# Nanobody substitutions against a helix-turn-helix domain-containing protein

Target, a helix-turn-helix domain-containing protein: MYKPPSKNLLRAARVALGFDQQKLADLSGLSVRTVYRVEKGDALLESVLEIQKALEREGIEFVDETDSKGSGIRLPKEADATHKK

Starting nanobody, numbered sequentially along the chain: QVQLQESGGGLVQPGGSLRLSCAASGSISNIYGMGWYRQTPGNQRELVATIFSDGSRKYADSLKGRFTISRENAENTVYLQMNSLKPEDTAIYYCKYLVRRGRLTYDDYWGQGTQVTVSS

All structures and outcomes described here were predicted by computation, and none was measured in an experiment.

## CDR1 and CDR3 around target L27 and E58

Design 1 introduced Y32W into the starting nanobody, the initial reference. In CDR1, Y32 lay against target L27 and hydrogen-bonded to its backbone and to target R57. Predicted affinity was lower. The complex could not be modelled with confidence, but tryptophan is bulkier and lacks the tyrosine hydroxyl, and either difference may have mattered.

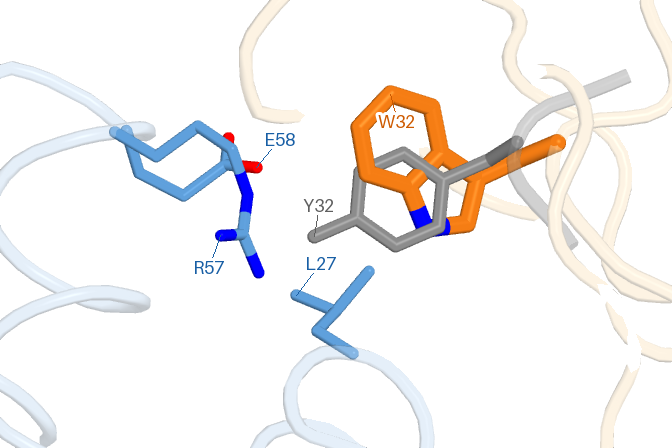
Y32W near target L27, R57 and E58, with the old side chain in gray, the new one in orange and target residues in blue. Throughout, dashed lines are the polar contacts of just the one model drawn; the text follows the consensus of the predictions, so the two can differ.

Design 2 carried R103I+Y106A in CDR3. R103 only grazed the target, whereas Y106 rested on target L27 and E58 and hydrogen-bonded to the latter. Predicted affinity fell sharply, and no reliable binding geometry emerged. Removing the ring at 106 plausibly left a gap over L27, although the two substitutions were not separated.

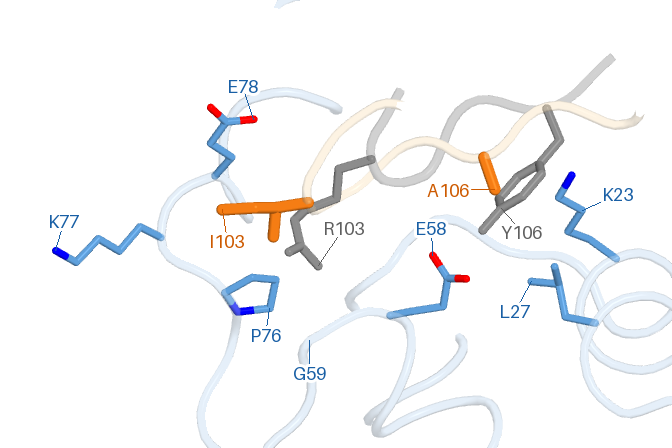
R103I+Y106A with target K23, L27, E58, G59 and P76 to E78.

## CDR2 and its neighbors at target D26 to G29 and E50

Design 3 combined G33N in CDR1 with S56H in CDR2, at positions that had no steady contact with the target. Predicted affinity was higher, and this design became the reference. N33 hydrogen-bonded to the backbone of target D26, while H56 lay against target E50 and hydrogen-bonded to it. Binder K58 moved its salt bridge from target E50 to E46, and binder D108 lost its bridge to target K23. The longer polar side chains apparently reached partners that glycine and serine could not, though neither substitution was tested alone.

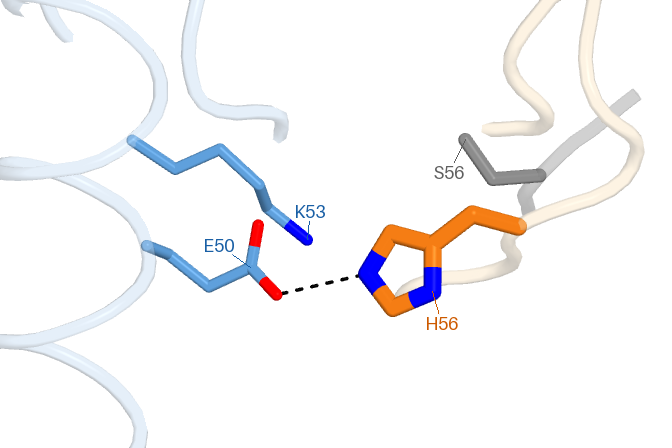
S56H beside target E50 and K53.

Design 4 made the substitution F52L, replacing a CDR2 ring that covered target L27, S28 and G29. The result was a much lower predicted affinity, with no dependable model of the complex. Leucine is also hydrophobic, so this stretch probably called for the broad, flat face of a ring.

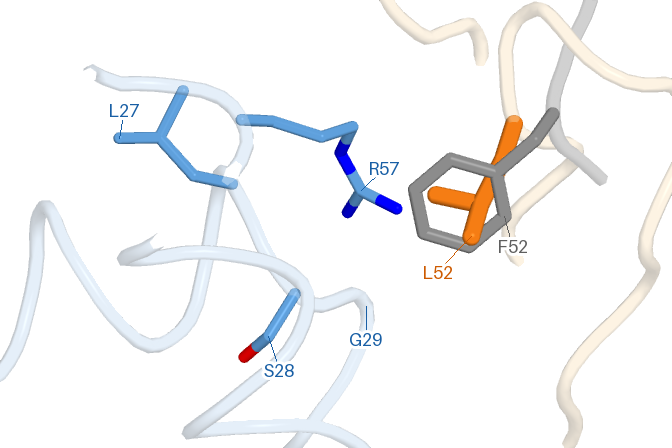
F52L with target L27, S28, G29 and R57.

In design 5, K58T replaced the lysine that formed a salt bridge with target E46 and leaned on E50. Predicted affinity rose, and the substitution was carried forward. T58 hydrogen-bonded to the backbone of target G29. Elsewhere, binder F52 reached target R57, and binder R103 paired with target E78. A short side chain bonded to the backbone may have allowed a closer fit than a flexible lysine in an exposed salt bridge.

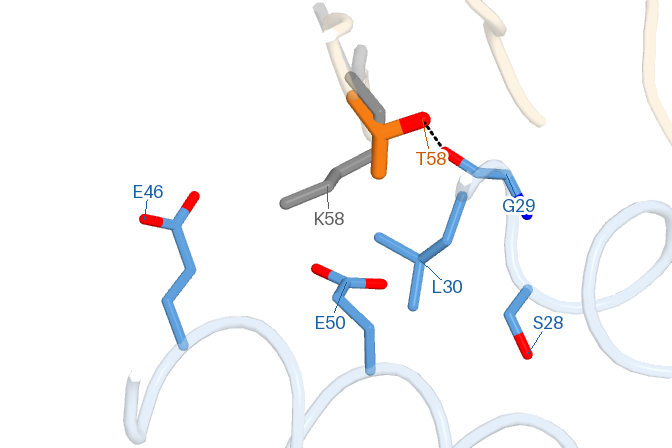
K58T with target S28, G29, L30, E46 and E50.

## The aromatic contacts and their surroundings

Design 6 introduced T105Y+Y106F into CDR3. T105 had no steady partner, and Y106 contacted target L27 and E58, with a hydrogen bond to E58. This pair gave a higher predicted affinity and became the reference. Y105 rested on target H83, and F106 settled against target F19, K23 and L27. Binder Y32 took up a hydrogen bond to E58 and gave up the one to the L27 backbone, while binder R103 traded its salt bridge for contact with target A79. Without a hydroxyl, the ring at 106 may have fitted this largely nonpolar patch better, but its effect was not isolated.

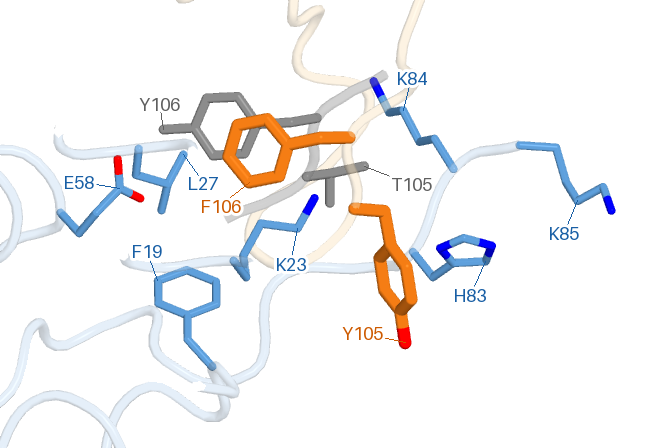
T105Y+Y106F with target F19, K23, L27, E58 and H83 to K85.

Design 7 carried Y32S+F52Y. In the reference, Y32 lay against target L27 and R57 and hydrogen-bonded to R57 and E58, while F52 covered target L27, S28 and R57. Predicted affinity was lower. S32 made no steady contact, although Y52 gained hydrogen bonds to the target backbone from L27 to G29. Losing the tyrosine at 32 may have outweighed those bonds, but a cost from F52Y could not be excluded.

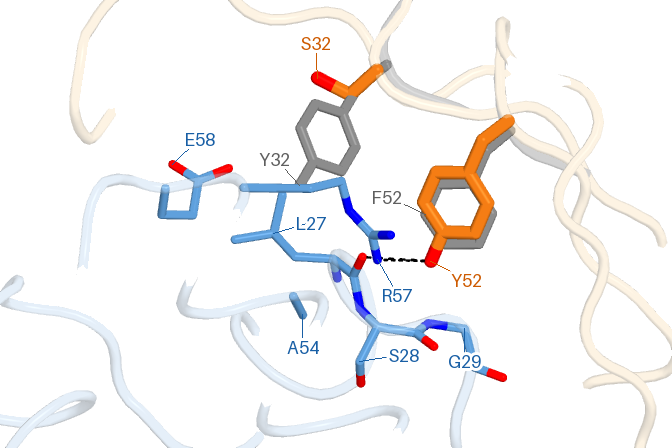
Y32S+F52Y with target L27 to G29, A54, R57 and E58.

Design 8 tested Y105K, removing the ring that rested on target H83. Predicted affinity was essentially unchanged, and the reference was retained. K105 found no steady partner, which suggested that the H83 contact contributed little.

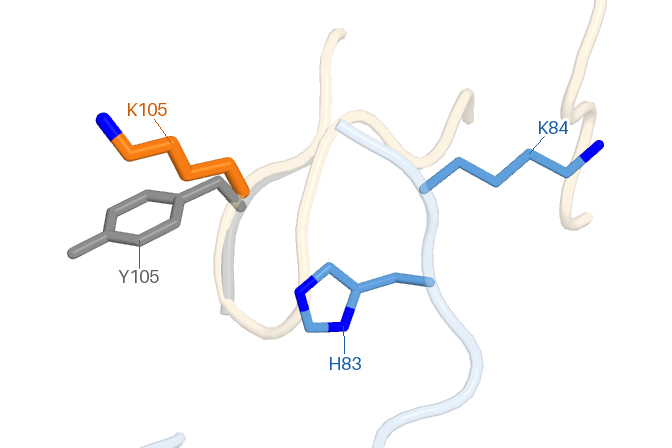
Y105K near target H83 and K84.

Design 9 combined T58Y+R103A. T58 hydrogen-bonded to the backbone of target G29 and touched E50, and R103 hydrogen-bonded to the backbone of target L17 and touched A79. A large drop in predicted affinity followed. Y58 lay against target G29 and L30, and A103 only brushed target E58 and E78. Both backbone hydrogen bonds were gone, and binder H56 no longer rested on E50. These losses offered a likely explanation, but the cost could not be divided between the substitutions.

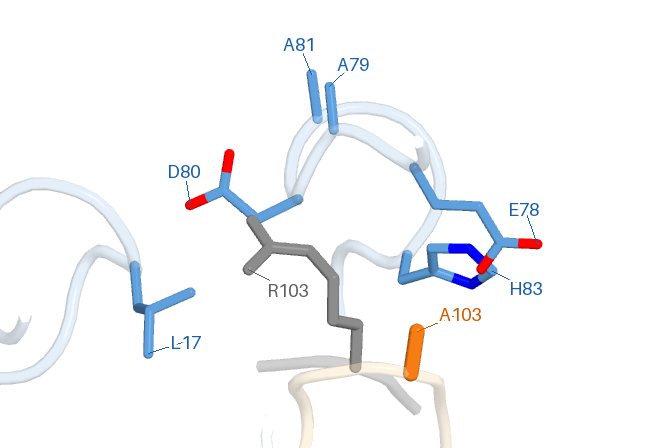
R103A with target L17, E78 to A81 and H83.

In design 10, L104V+Y105W altered the CDR3 residues that contacted target F19 and H83, respectively. Predicted affinity stayed about level, and neither substitution was kept. V104 still reached F19, while W105 had no steady contact. A smaller aliphatic side chain seemed sufficient at 104, and the H83 contact again looked dispensable.

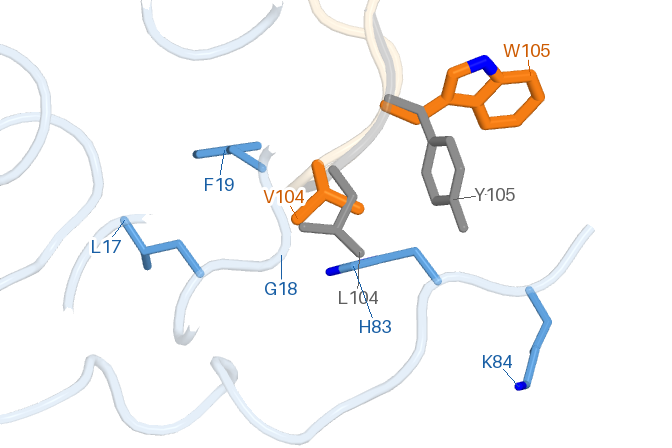
L104V+Y105W with target L17 to F19, H83 and K84.

Design 11 made the substitution Y32R, replacing the tyrosine that lay against target L27 and R57 and hydrogen-bonded to R57 and E58. Predicted affinity came out lower. R32 formed a salt bridge with E58 but kept none of the contacts with L27 or R57. Together with the tryptophan and serine variants, this suggested that the site needed both a ring of moderate size and a hydroxyl.

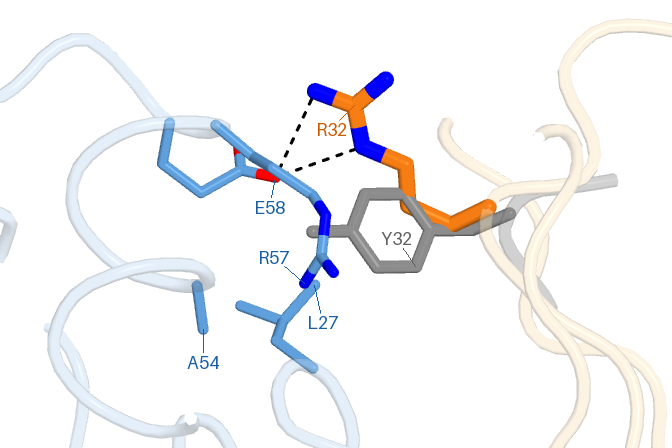
Y32R with target L27, A54, R57 and E58.

## CDR2 opposite target E46 and E50

Design 12 carried H56S+Y105R. H56 lay against target E50 and hydrogen-bonded to it, and Y105 contacted target H83. There was no appreciable change in predicted affinity, so the reference stood. S56 only skimmed target K53, and R105 had no steady partner. The histidine's contacts thus appeared unnecessary in this background, despite having arrived with the gain in design 3.

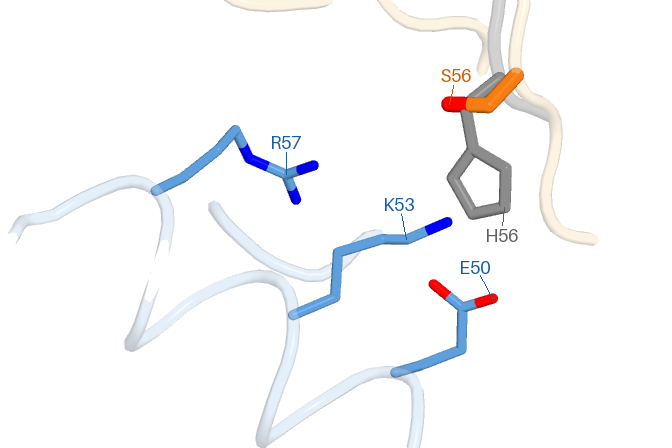
H56S near target E50, K53 and R57.

Design 13 introduced H56G+T58K, replacing the histidine bonded to target E50 and the threonine bonded to the backbone of target G29. Predicted affinity was far lower. G56 made no steady contact, and K58 touched G29 and formed a salt bridge with E50 but lacked the backbone hydrogen bond. Binder F52 also lost contact with target R57, and binder R103 with target A79. Restoring lysine probably reversed the gain of design 5, and glycine may additionally have loosened the loop.

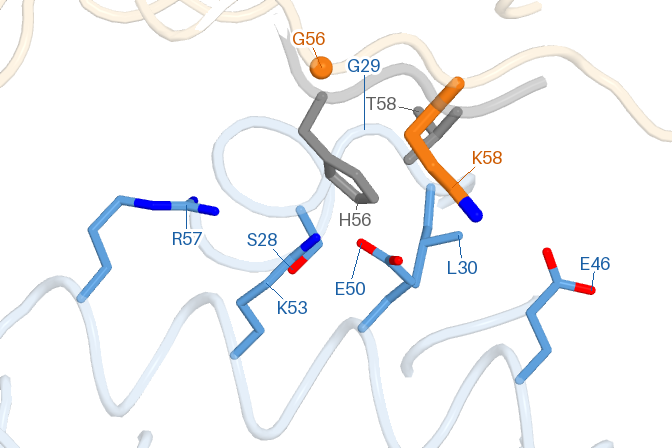
H56G+T58K with target S28 to L30, E46, E50, K53 and R57.

Design 14 paired R57T+T58K. Binder R57 had no steady contact, while T58 touched target E50 and bonded to the backbone of target G29. Here too, predicted affinity fell steeply. T57 did not engage the target, and K58 bridged to target E46. The contacts of binder F52 with target R57 and binder R103 with target A79 were again lost. Lysine at 58 was the common feature of designs 13 and 14, making it the likelier cause, although an indirect effect of R57T remained possible.

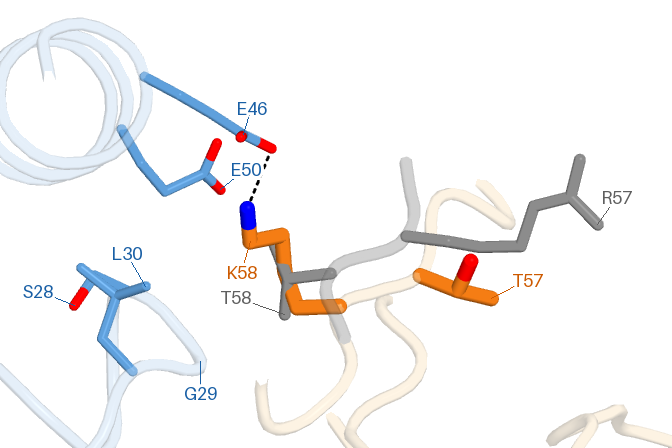
R57T+T58K with target S28 to L30, E46 and E50.

## Contacts at target D26

Design 15 tested N33T, replacing the asparagine that hydrogen-bonded to the backbone of target D26. Predicted affinity was similar to that of the reference, which was kept. T33 made only marginal contact with D26, so the hydrogen bond seemed inessential. With H56 also replaceable, the contacts did not settle the source of the gain in design 3.

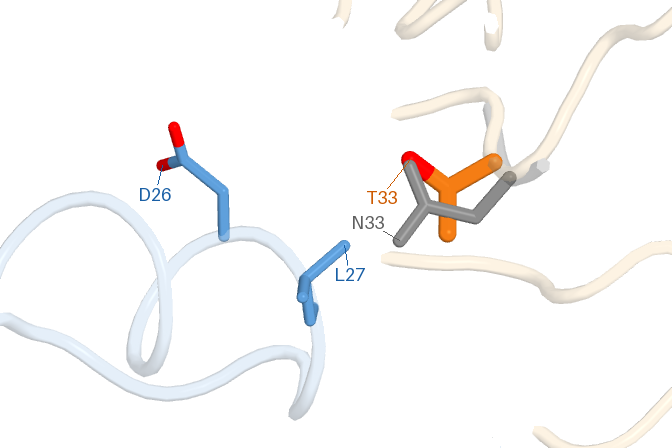
N33T beside target D26 and L27.

In design 16, L98Y enlarged a CDR3 residue that rested on target D26. Predicted affinity hardly moved, and the substitution was not adopted. Y98 reached target L27 as well as D26, and the backbone of binder L104 hydrogen-bonded to target K23, while binder Y105 left target H83. The position evidently had room for a ring, but the added contacts brought no net benefit.

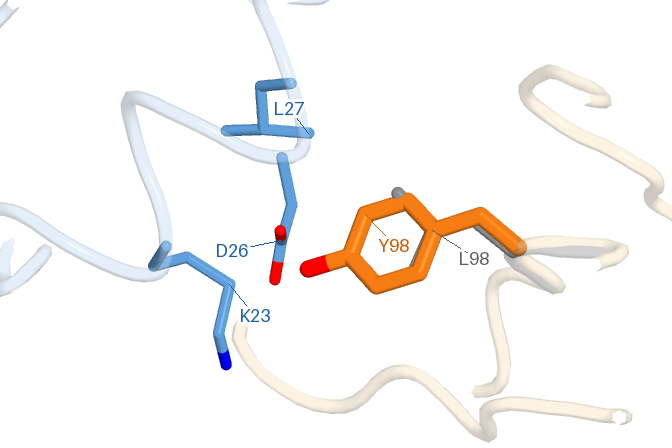
L98Y with target K23, D26 and L27.

## The final interface

Design 6 was the best overall, carrying G33N+S56H+K58T+T105Y+Y106F. Its predicted affinity was much higher than that of the starting nanobody, and its interface was modelled with confidence.

Final nanobody: QVQLQESGGGLVQPGGSLRLSCAASGSISNIYNMGWYRQTPGNQRELVATIFSDGHRTYADSLKGRFTISRENAENTVYLQMNSLKPEDTAIYYCKYLVRRGRLYFDDYWGQGTQVTVSS

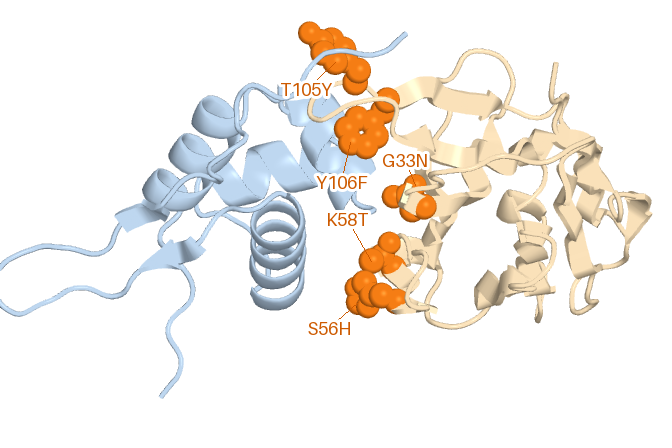
The whole final complex, with the target in pale blue, the binder in pale orange and side chains that differ from the start as orange spheres.

The predictions favored aromatic side chains surrounding target L27. These were tyrosine at binder position 32, which also hydrogen-bonded to target R57 and E58, phenylalanine at 52 over target L27 and S28, and phenylalanine at 106 against target F19, K23 and L27. They also favored threonine at 58, small and able to bond to the backbone of target G29. Binder R103 appeared worth retaining, although it was only ever replaced alongside another substitution. The salt bridges from binder K96 to target D26 and from binder R100 to target E58 were not probed.

Binder positions 33, 56, 98, 104 and 105 tolerated at least some change, with 105 accepting both aromatic and basic residues. The predictions argued against replacing Y32, shrinking the rings at 52 or 106, or placing lysine at 58. At both 32 and 58, a side chain that formed a salt bridge with a target glutamate gave a lower predicted affinity than a neutral one that hydrogen-bonded to the target.